Side-chain replacements in a minibinder against a bacterial HTH protein

The target is a predicted bacterial transcription regulator containing an HTH domain.

Target sequence: MTIKPIKNDDDLTLAFIALEKVFQAENGTRQADERDILLALIEHYESKHYPIPHADPVSAIYFAMEQQGLSRDELTPYLGAKSKISEILNGKRPLSLSMIKRLHKGLKIPYESLLA

Starting minibinder: MSKEERRYQVRIGLRLLALFIKNPDGTDKEDIKQLMTGIRKAREGKLSDKEFVDLLSKMIEKIESN

Computed backbone of the complex, before any changes:
Amino acid sequence: MTIKPIKNDDDLTLAFIALEKVFQAENGTRQADERDILLALIEHYESKHYPIPHADPVSAIYFAMEQQGLSRDELTPYLGAKSKISEILNGKRPLSLSMIKRLHKGLKIPYESLLA
Amino acid sequence: MSKEERRYQVRIGLRLLALFIKNPDGTDKEDIKQLMTGIRKAREGKLSDKEFVDLLSKMIEKIESN
């Protein structure tokens, strides 16, 4: 199967069809590499062509911190070690599913803000 | 829903899909398939706005059980 750049919405549809064939691939296989590449291409295309101007997870975290009087160190229960907190708040590391769950439950941040 | 709101919902769906695929032990394979199919149909205009929003809401609730 040939990986192609996504240049338009038709290419995006083909990328989804290709992803459907490999999404269950076992890690460490060629098909899992294809899955990971397809996901990256799809996400890049969507973020570039359909930006979400008001939905930023890091901004949502900062807002919750301000509303609740929290320092960076107090994010440990949600984000883990100091280095992970720094990387997330600087945009260098994406939120994991478990982090999103903990932030929502503990800080009452809407899932939609965290998934942006 | 508006075009802008539809785009936002598609982006939420894509983010959920990536997170579910990357967390296979905590996710039901059928849910991943439903989400993937739903996103594609929503983009093609083959799924109503209500059906798509309901699908996303259901998948967001699954985060709590994962």

All structures and binding effects described here are computed, and none has been measured.

The first candidate, R11Y+I39K, is expected to be a weaker binder than the starting design, which remains the template, the best design so far. Binder Arg11 lies against target Glu46, Ser47 and Ile52 and hydrogen-bonds to the Tyr50 backbone, while binder Ile39 touches target Phe16. The candidate cannot be placed reliably on the target, so its own contacts are unknown.

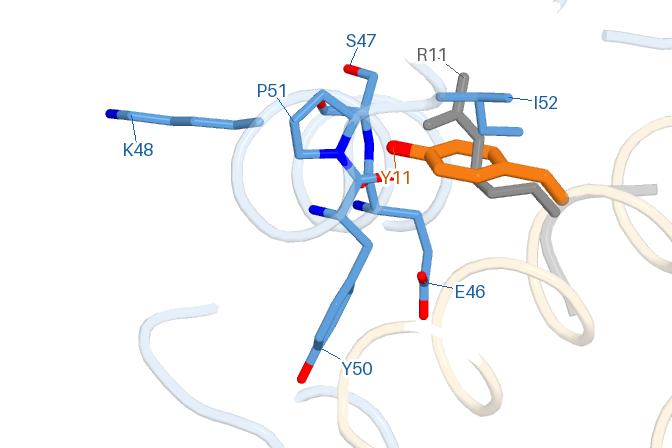
R11Y laid onto the template's pose, with the old side chain gray, the new one orange, and target residues including Glu46, Tyr50 and Ile52 blue. The close-ups each come from a single predicted structure, whose polar contacts are dashed; a bond that most other predictions lack is treated as absent in the text.

R7H+R43D scores above the template and takes its place. Binder His7 keeps the arginine's contact with target Tyr50 and adds a hydrogen bond to Glu46. Binder Asp43 still hydrogen-bonds to target Thr13 and now touches Phe16, but it gives up the salt bridge to Asp9 and sits near the like-charged Glu46. Binder Lys3 takes over the pairing with target Asp9, which may offset that cost.

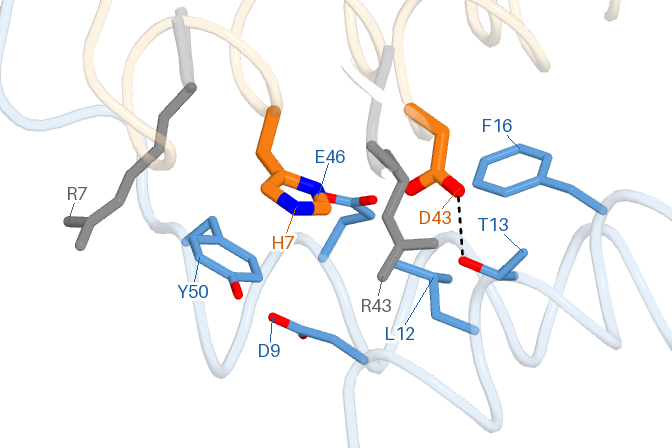
R7H and R43D with target Asp9, Thr13, Phe16, Glu46 and Tyr50.

With K3Y+I32F, predicted binding is far weaker, and the pair is dropped. No dependable complex emerges. Tyrosine lacks the charge that binder Lys3 offers target Asp9, and phenylalanine may be too bulky where binder Ile32 meets target Phe23, but either replacement could be responsible.

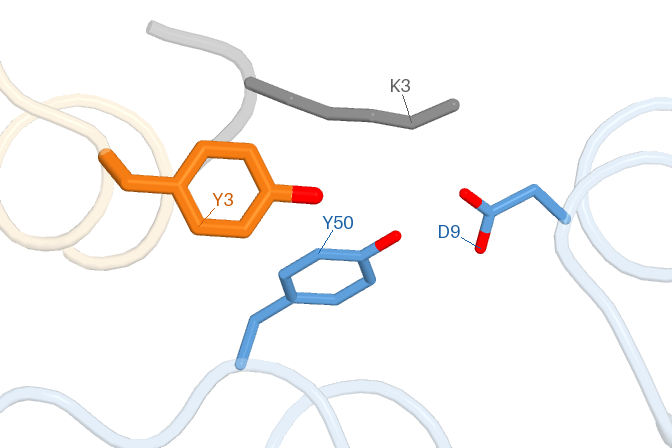
K3Y laid onto the template's pose, beside target Asp9 and Tyr50.

F20V+L56K scores about level with the template, which stays. Binder position 20 only grazes target Leu97 with either side chain, and neither leucine nor lysine at binder position 56 holds a lasting contact, so there seems little to lose.

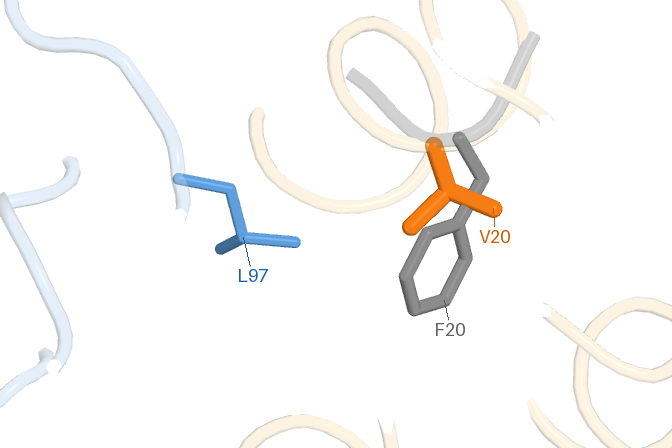
F20V beside target Leu97.

R15K+S48T leaves predicted binding essentially unchanged and is not kept. Binder Lys15 still rests against target Ala116, although it lacks the arginine's hydrogen bond to that backbone, suggesting the bond is dispensable. Binder position 48, in a loop, does not engage the target with either residue.

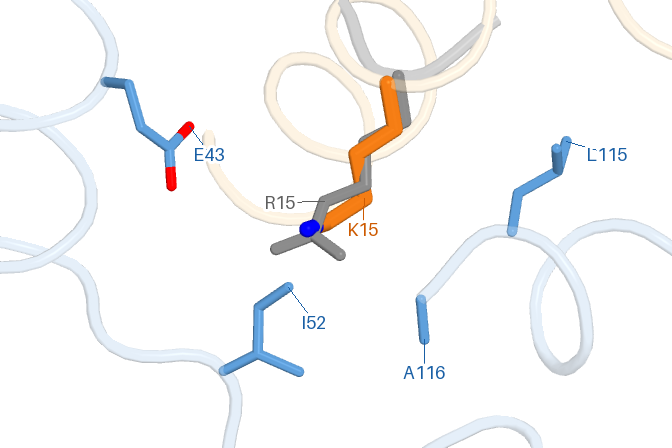
R15K with target Glu43, Ile52, Leu115 and Ala116.

L16Y+D43S is computed to be unfavorable, so the template stands. Binder Tyr16 meets target Leu97 and Leu115 more fully than leucine does, but binder Ile12 loses target Glu112 and Leu115. Binder Ser43 keeps target Phe16 without the hydrogen bond to Thr13. The larger ring may gain its contacts at a neighbor's expense, though its effect cannot be separated from the serine's.

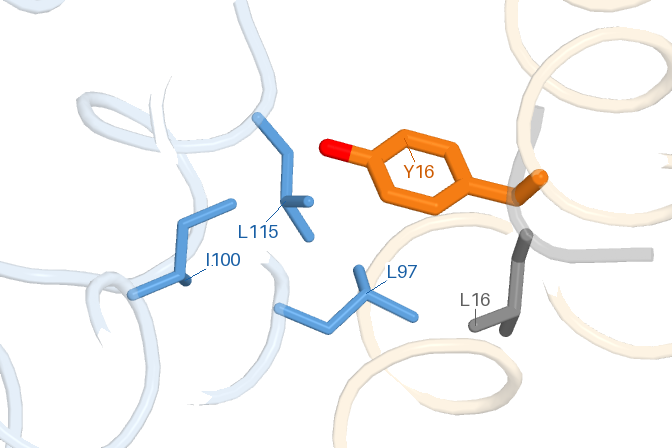
L16Y with target Leu97, Ile100 and Leu115.

I12R+I39N scores far below the template and is discarded. Binder Ile12 sits against target Glu112 and Leu115, and binder Ile39 against target Phe16. The candidate's binding geometry is uncertain, but putting charged or polar groups in place of these nonpolar side chains plausibly disturbs the interface or the binder's own core.

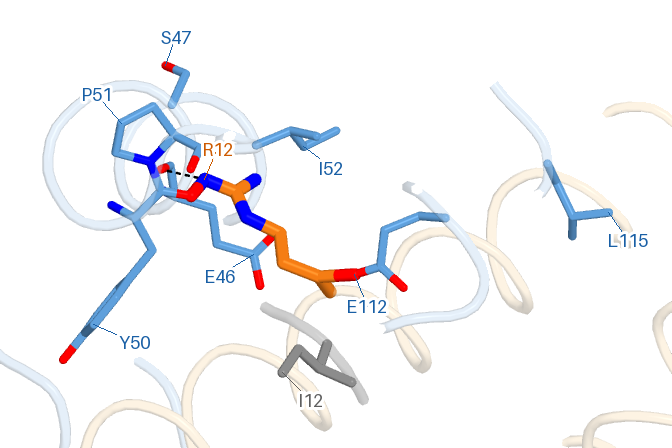
I12R with target residues including Ile52, Glu112 and Leu115.

Y8E+R40N is expected to be a much weaker binder and is set aside. In the template, binder Tyr8 covers target Ile52, and binder Arg40 forms a salt bridge with target Glu20. Glutamate is a poor partner for a nonpolar side chain, and asparagine has no charge to pair. Without a trustworthy model of the complex, this candidate cannot show which matters.

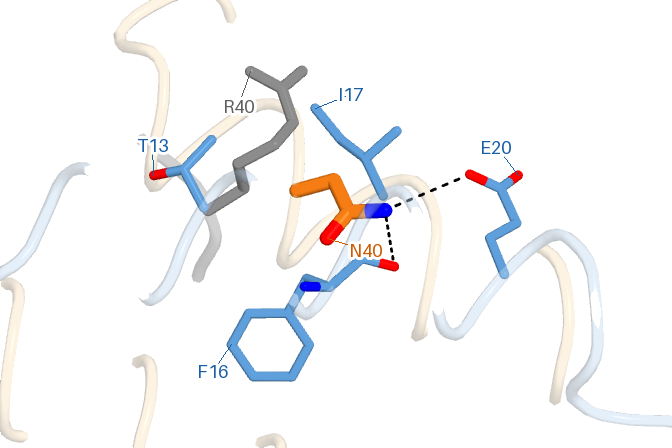
R40N with target Thr13, Phe16, Ile17 and Glu20.

For L14W+K29L, predicted binding is far weaker, and the template is retained. Binder Leu14 touches target Phe16, and binder Lys29 has a backbone hydrogen bond with target Gln24. Tryptophan may crowd the first site, or leucine may suit the polar second site poorly, but the new arrangement is too uncertain to tell.

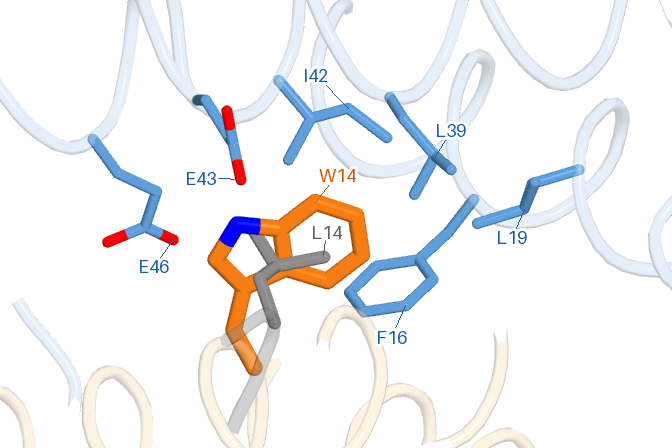
L14W with target Phe16, Leu19, Leu39 and Ile42.

L17F+I60A is computed to be neutral and is not carried forward. Binder Phe17 reaches target Phe23, Arg35 and Leu39, whereas leucine only brushes Leu19 and Phe23. Binder Ala60 keeps target Tyr111 but loses Lys101, and the binder's second helix sheds contacts with target Phe16 and Glu20. Gains and losses may cancel.

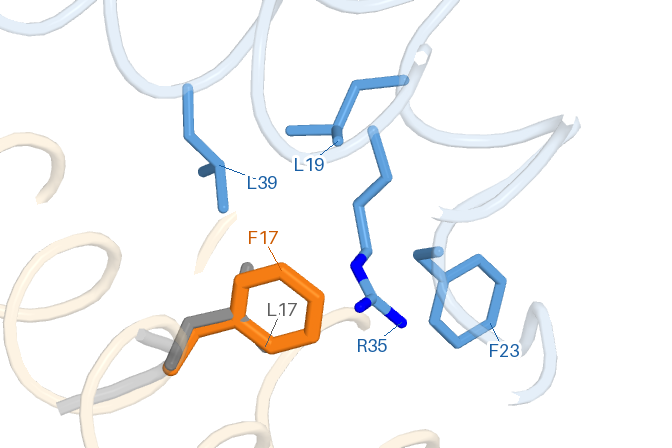
L17F with target Leu19, Phe23, Arg35 and Leu39.

E4Q+Y8M scores on a par with the template, which remains. Binder Gln4 settles against target Tyr50 and hydrogen-bonds to the Pro51 backbone, with no evident net benefit. Binder Met8 covers target Ile52 as tyrosine does, suggesting that this site accepts nonpolar surface without needing a ring.

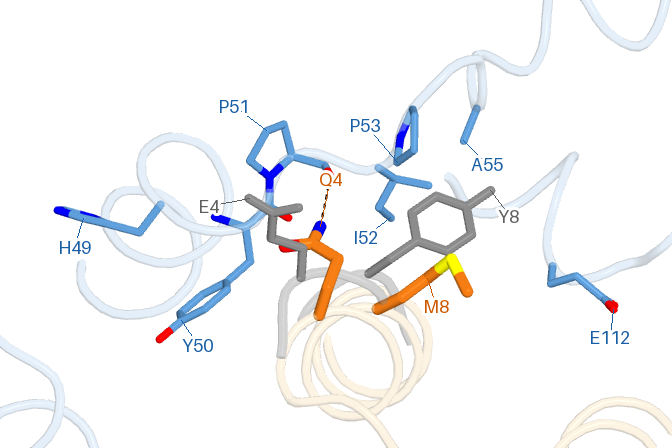
E4Q and Y8M with target Tyr50, Pro51, Ile52 and Glu112.

R11Q+S65D is expected to be a stronger binder and becomes the template. Binder Gln11 trades the arginine's salt bridge with target Glu43 for hydrogen bonds to Glu46 and the Tyr50 backbone, while staying against Ile52. The shorter amide may fit these polar groups better. However, binder Asp65 also comes just within reach of target Lys101, and binder Leu56 now meets target Tyr111, Glu112 and Leu115, so the credit cannot be assigned.

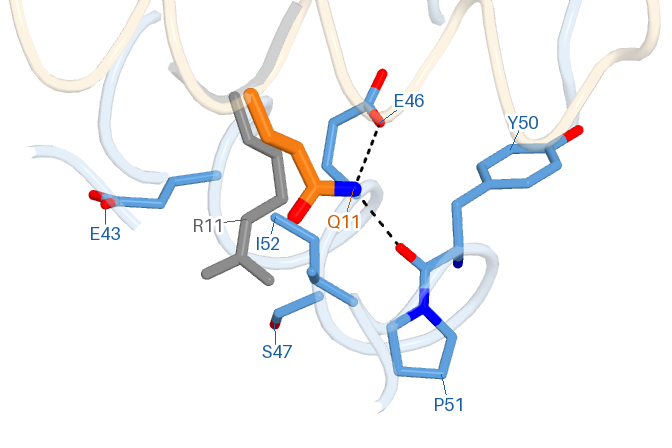
R11Q with target Glu43, Glu46, Tyr50 and Ile52.

R15V+K29S is computed to be strongly unfavorable and is rejected. Binder Val15 loses the arginine's hold on target Ala116, and nearby binder residues lose target Leu97, Leu115 and Ala116. Binder Ser29 keeps the backbone hydrogen bond with target Gln24 but no longer rests against it. Side-chain reach probably matters at one or both positions.

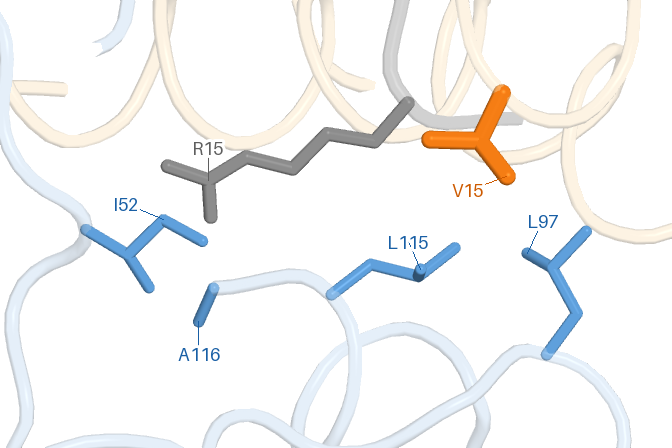
R15V with target Ile52, Leu97, Leu115 and Ala116.

With H7R+E61S, predicted binding is about the same, and neither replacement is adopted. Binder Arg7 forms a salt bridge with target Glu46 in place of the histidine's hydrogen bond and keeps Tyr50, so either residue appears serviceable. Binder Ser61 gives up the glutamate's contacts with target Lys105 and Tyr111 but retains the backbone bond with Lys101.

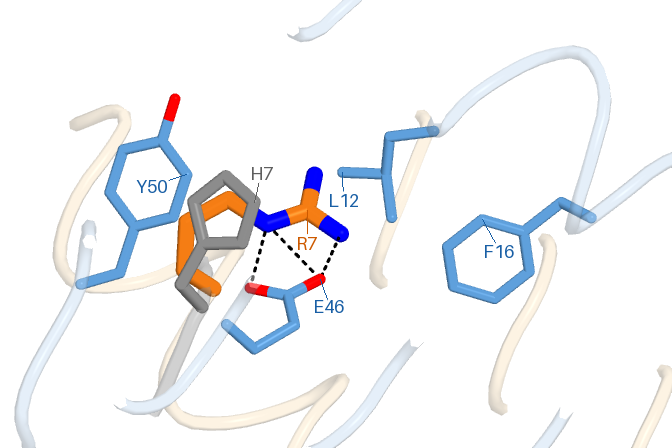
H7R with target Leu12, Phe16, Glu46 and Tyr50.

R15K+I32Q is computed to be favorable, and both replacements enter the template. Binder Lys15 preserves contact with target Ala116. Binder Gln32 exchanges the isoleucine's nonpolar contact with target Phe23 for a hydrogen bond to Gln24 in the same loop. Since R15K belongs to an earlier neutral pair, the glutamine is the likelier contributor, although the template has changed in between.

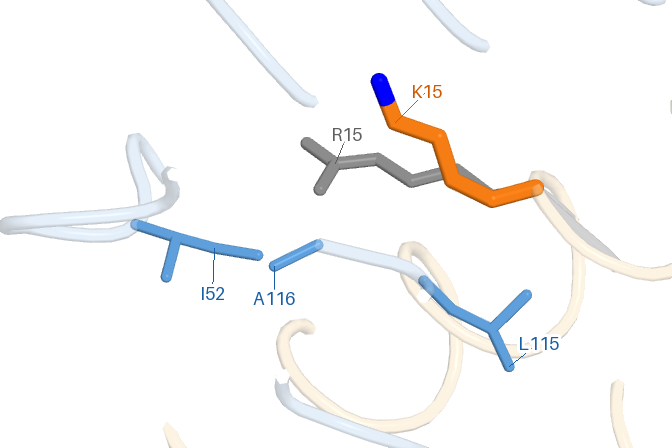
R15K with target Ile52, Leu115 and Ala116.

L14V+L56H makes no clear difference to predicted binding and is left behind. Binder Val14 keeps target Phe16 and adds Ile42, so a small aliphatic residue seems adequate there. Binder His56 loses the leucine's contacts with target Tyr111, Glu112 and Leu115, which are either minor or compensated.

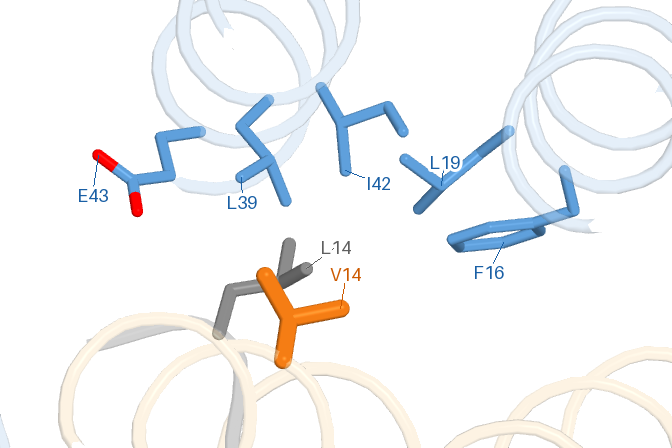
L14V with target Phe16, Leu19, Leu39 and Ile42.

Predicted binding is stronger for Q32R+D43R, which becomes the template. Binder Arg32 both hydrogen-bonds to target Gln24 and lies against Phe23, as suits a side chain with a nonpolar stem and a polar tip. Binder Arg43 keeps the aspartate's contacts with target Thr13 and Phe16. The added positive charge may also complement this acidic part of the target, but neither replacement is tested alone.

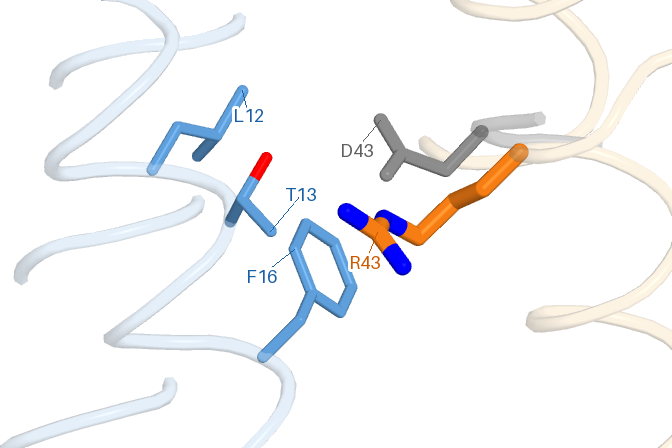
D43R with target Leu12, Thr13 and Phe16.

L19M+R40N scores about the same as the template and is not taken up. Binder Met19 extends from target Leu97 to Ser96 and Ile100, and binder Asn40 turns the salt bridge with target Glu20 into a hydrogen bond. That R40N is tolerated here points toward Y8E as the main liability in Y8E+R40N.

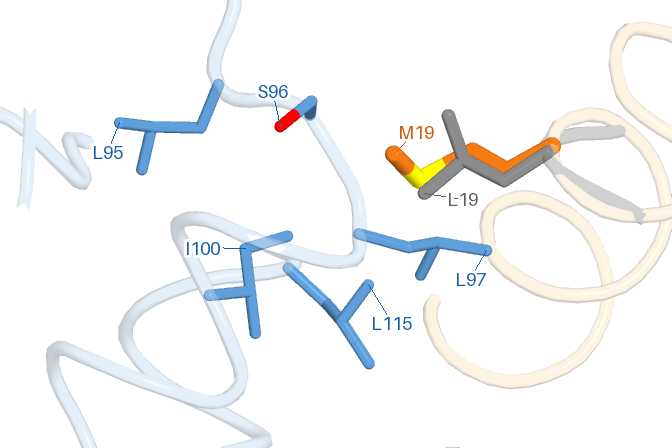
L19M with target Ser96, Leu97 and Ile100.

V53F+E64P is computed to be neutral, leaving the template in place. Binder Phe53 meets target Glu112 more fully than valine does, while binder Tyr8 and Ile12 lose touch with it. Binder position 64 merely shifts a glancing contact from target Ser98 to Lys101. Contacts appear to be redistributed without net gain.

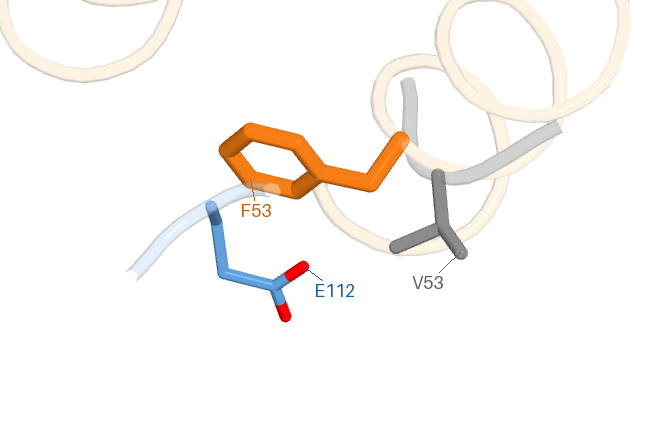
V53F beside target Glu112.

The best design overall is the Q32R+D43R candidate. Relative to the start it carries R7H+R11Q+R15K+I32R+S65D, with position 43 back at arginine. It is expected to be a far stronger binder than the starting design, and its interface is modelled with confidence.

Final sequence: MSKEERHYQVQIGLKLLALFIKNPDGTDKEDRKQLMTGIRKAREGKLSDKEFVDLLSKMIEKIEDN

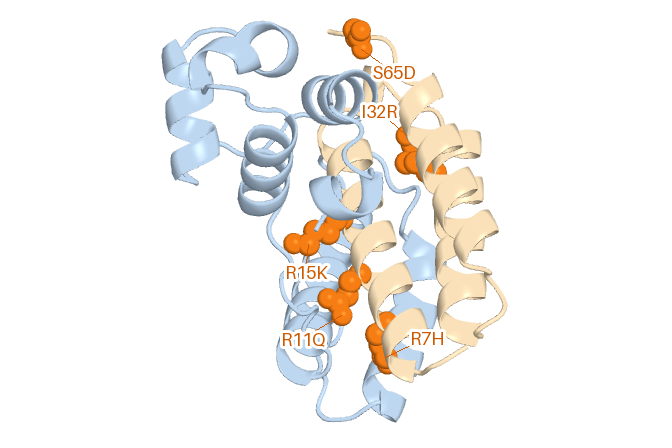
The final complex, with the target pale blue, the binder pale orange, and side chains that differ from the start as orange spheres.

The predictions favor a first binder helix that combines polar pairing with nonpolar cover. Lysine at position 3 pairs with target Asp9, while histidine or arginine at 7 and glutamine at 11 engage target Glu46 and Tyr50. Tyrosine or methionine at 8 covers target Ile52, isoleucine at 12 meets target Leu115, and leucine or valine at 14 meets target Phe16. A long, basic side chain at 15 reaches target Ala116.

On the binder's second helix, they favor arginine at 32 for target Phe23 and Gln24, with Lys29 retained nearby on the binder, a hydrogen-bond donor at 40 for target Glu20, and arginine at 43 for target Thr13 and Phe16. The third helix and tail, where binder Asp65 ends up paired with target Lys101, appear more tolerant of change.

They disfavor candidates that put charged or polar residues at binder positions 8, 12 or 39, introduce large aromatic rings at 3, 11, 14, 16 or 32, or place shorter, uncharged residues at 15 or 29. Because every replacement is made alongside another, each of these cautions is an inference from a pair.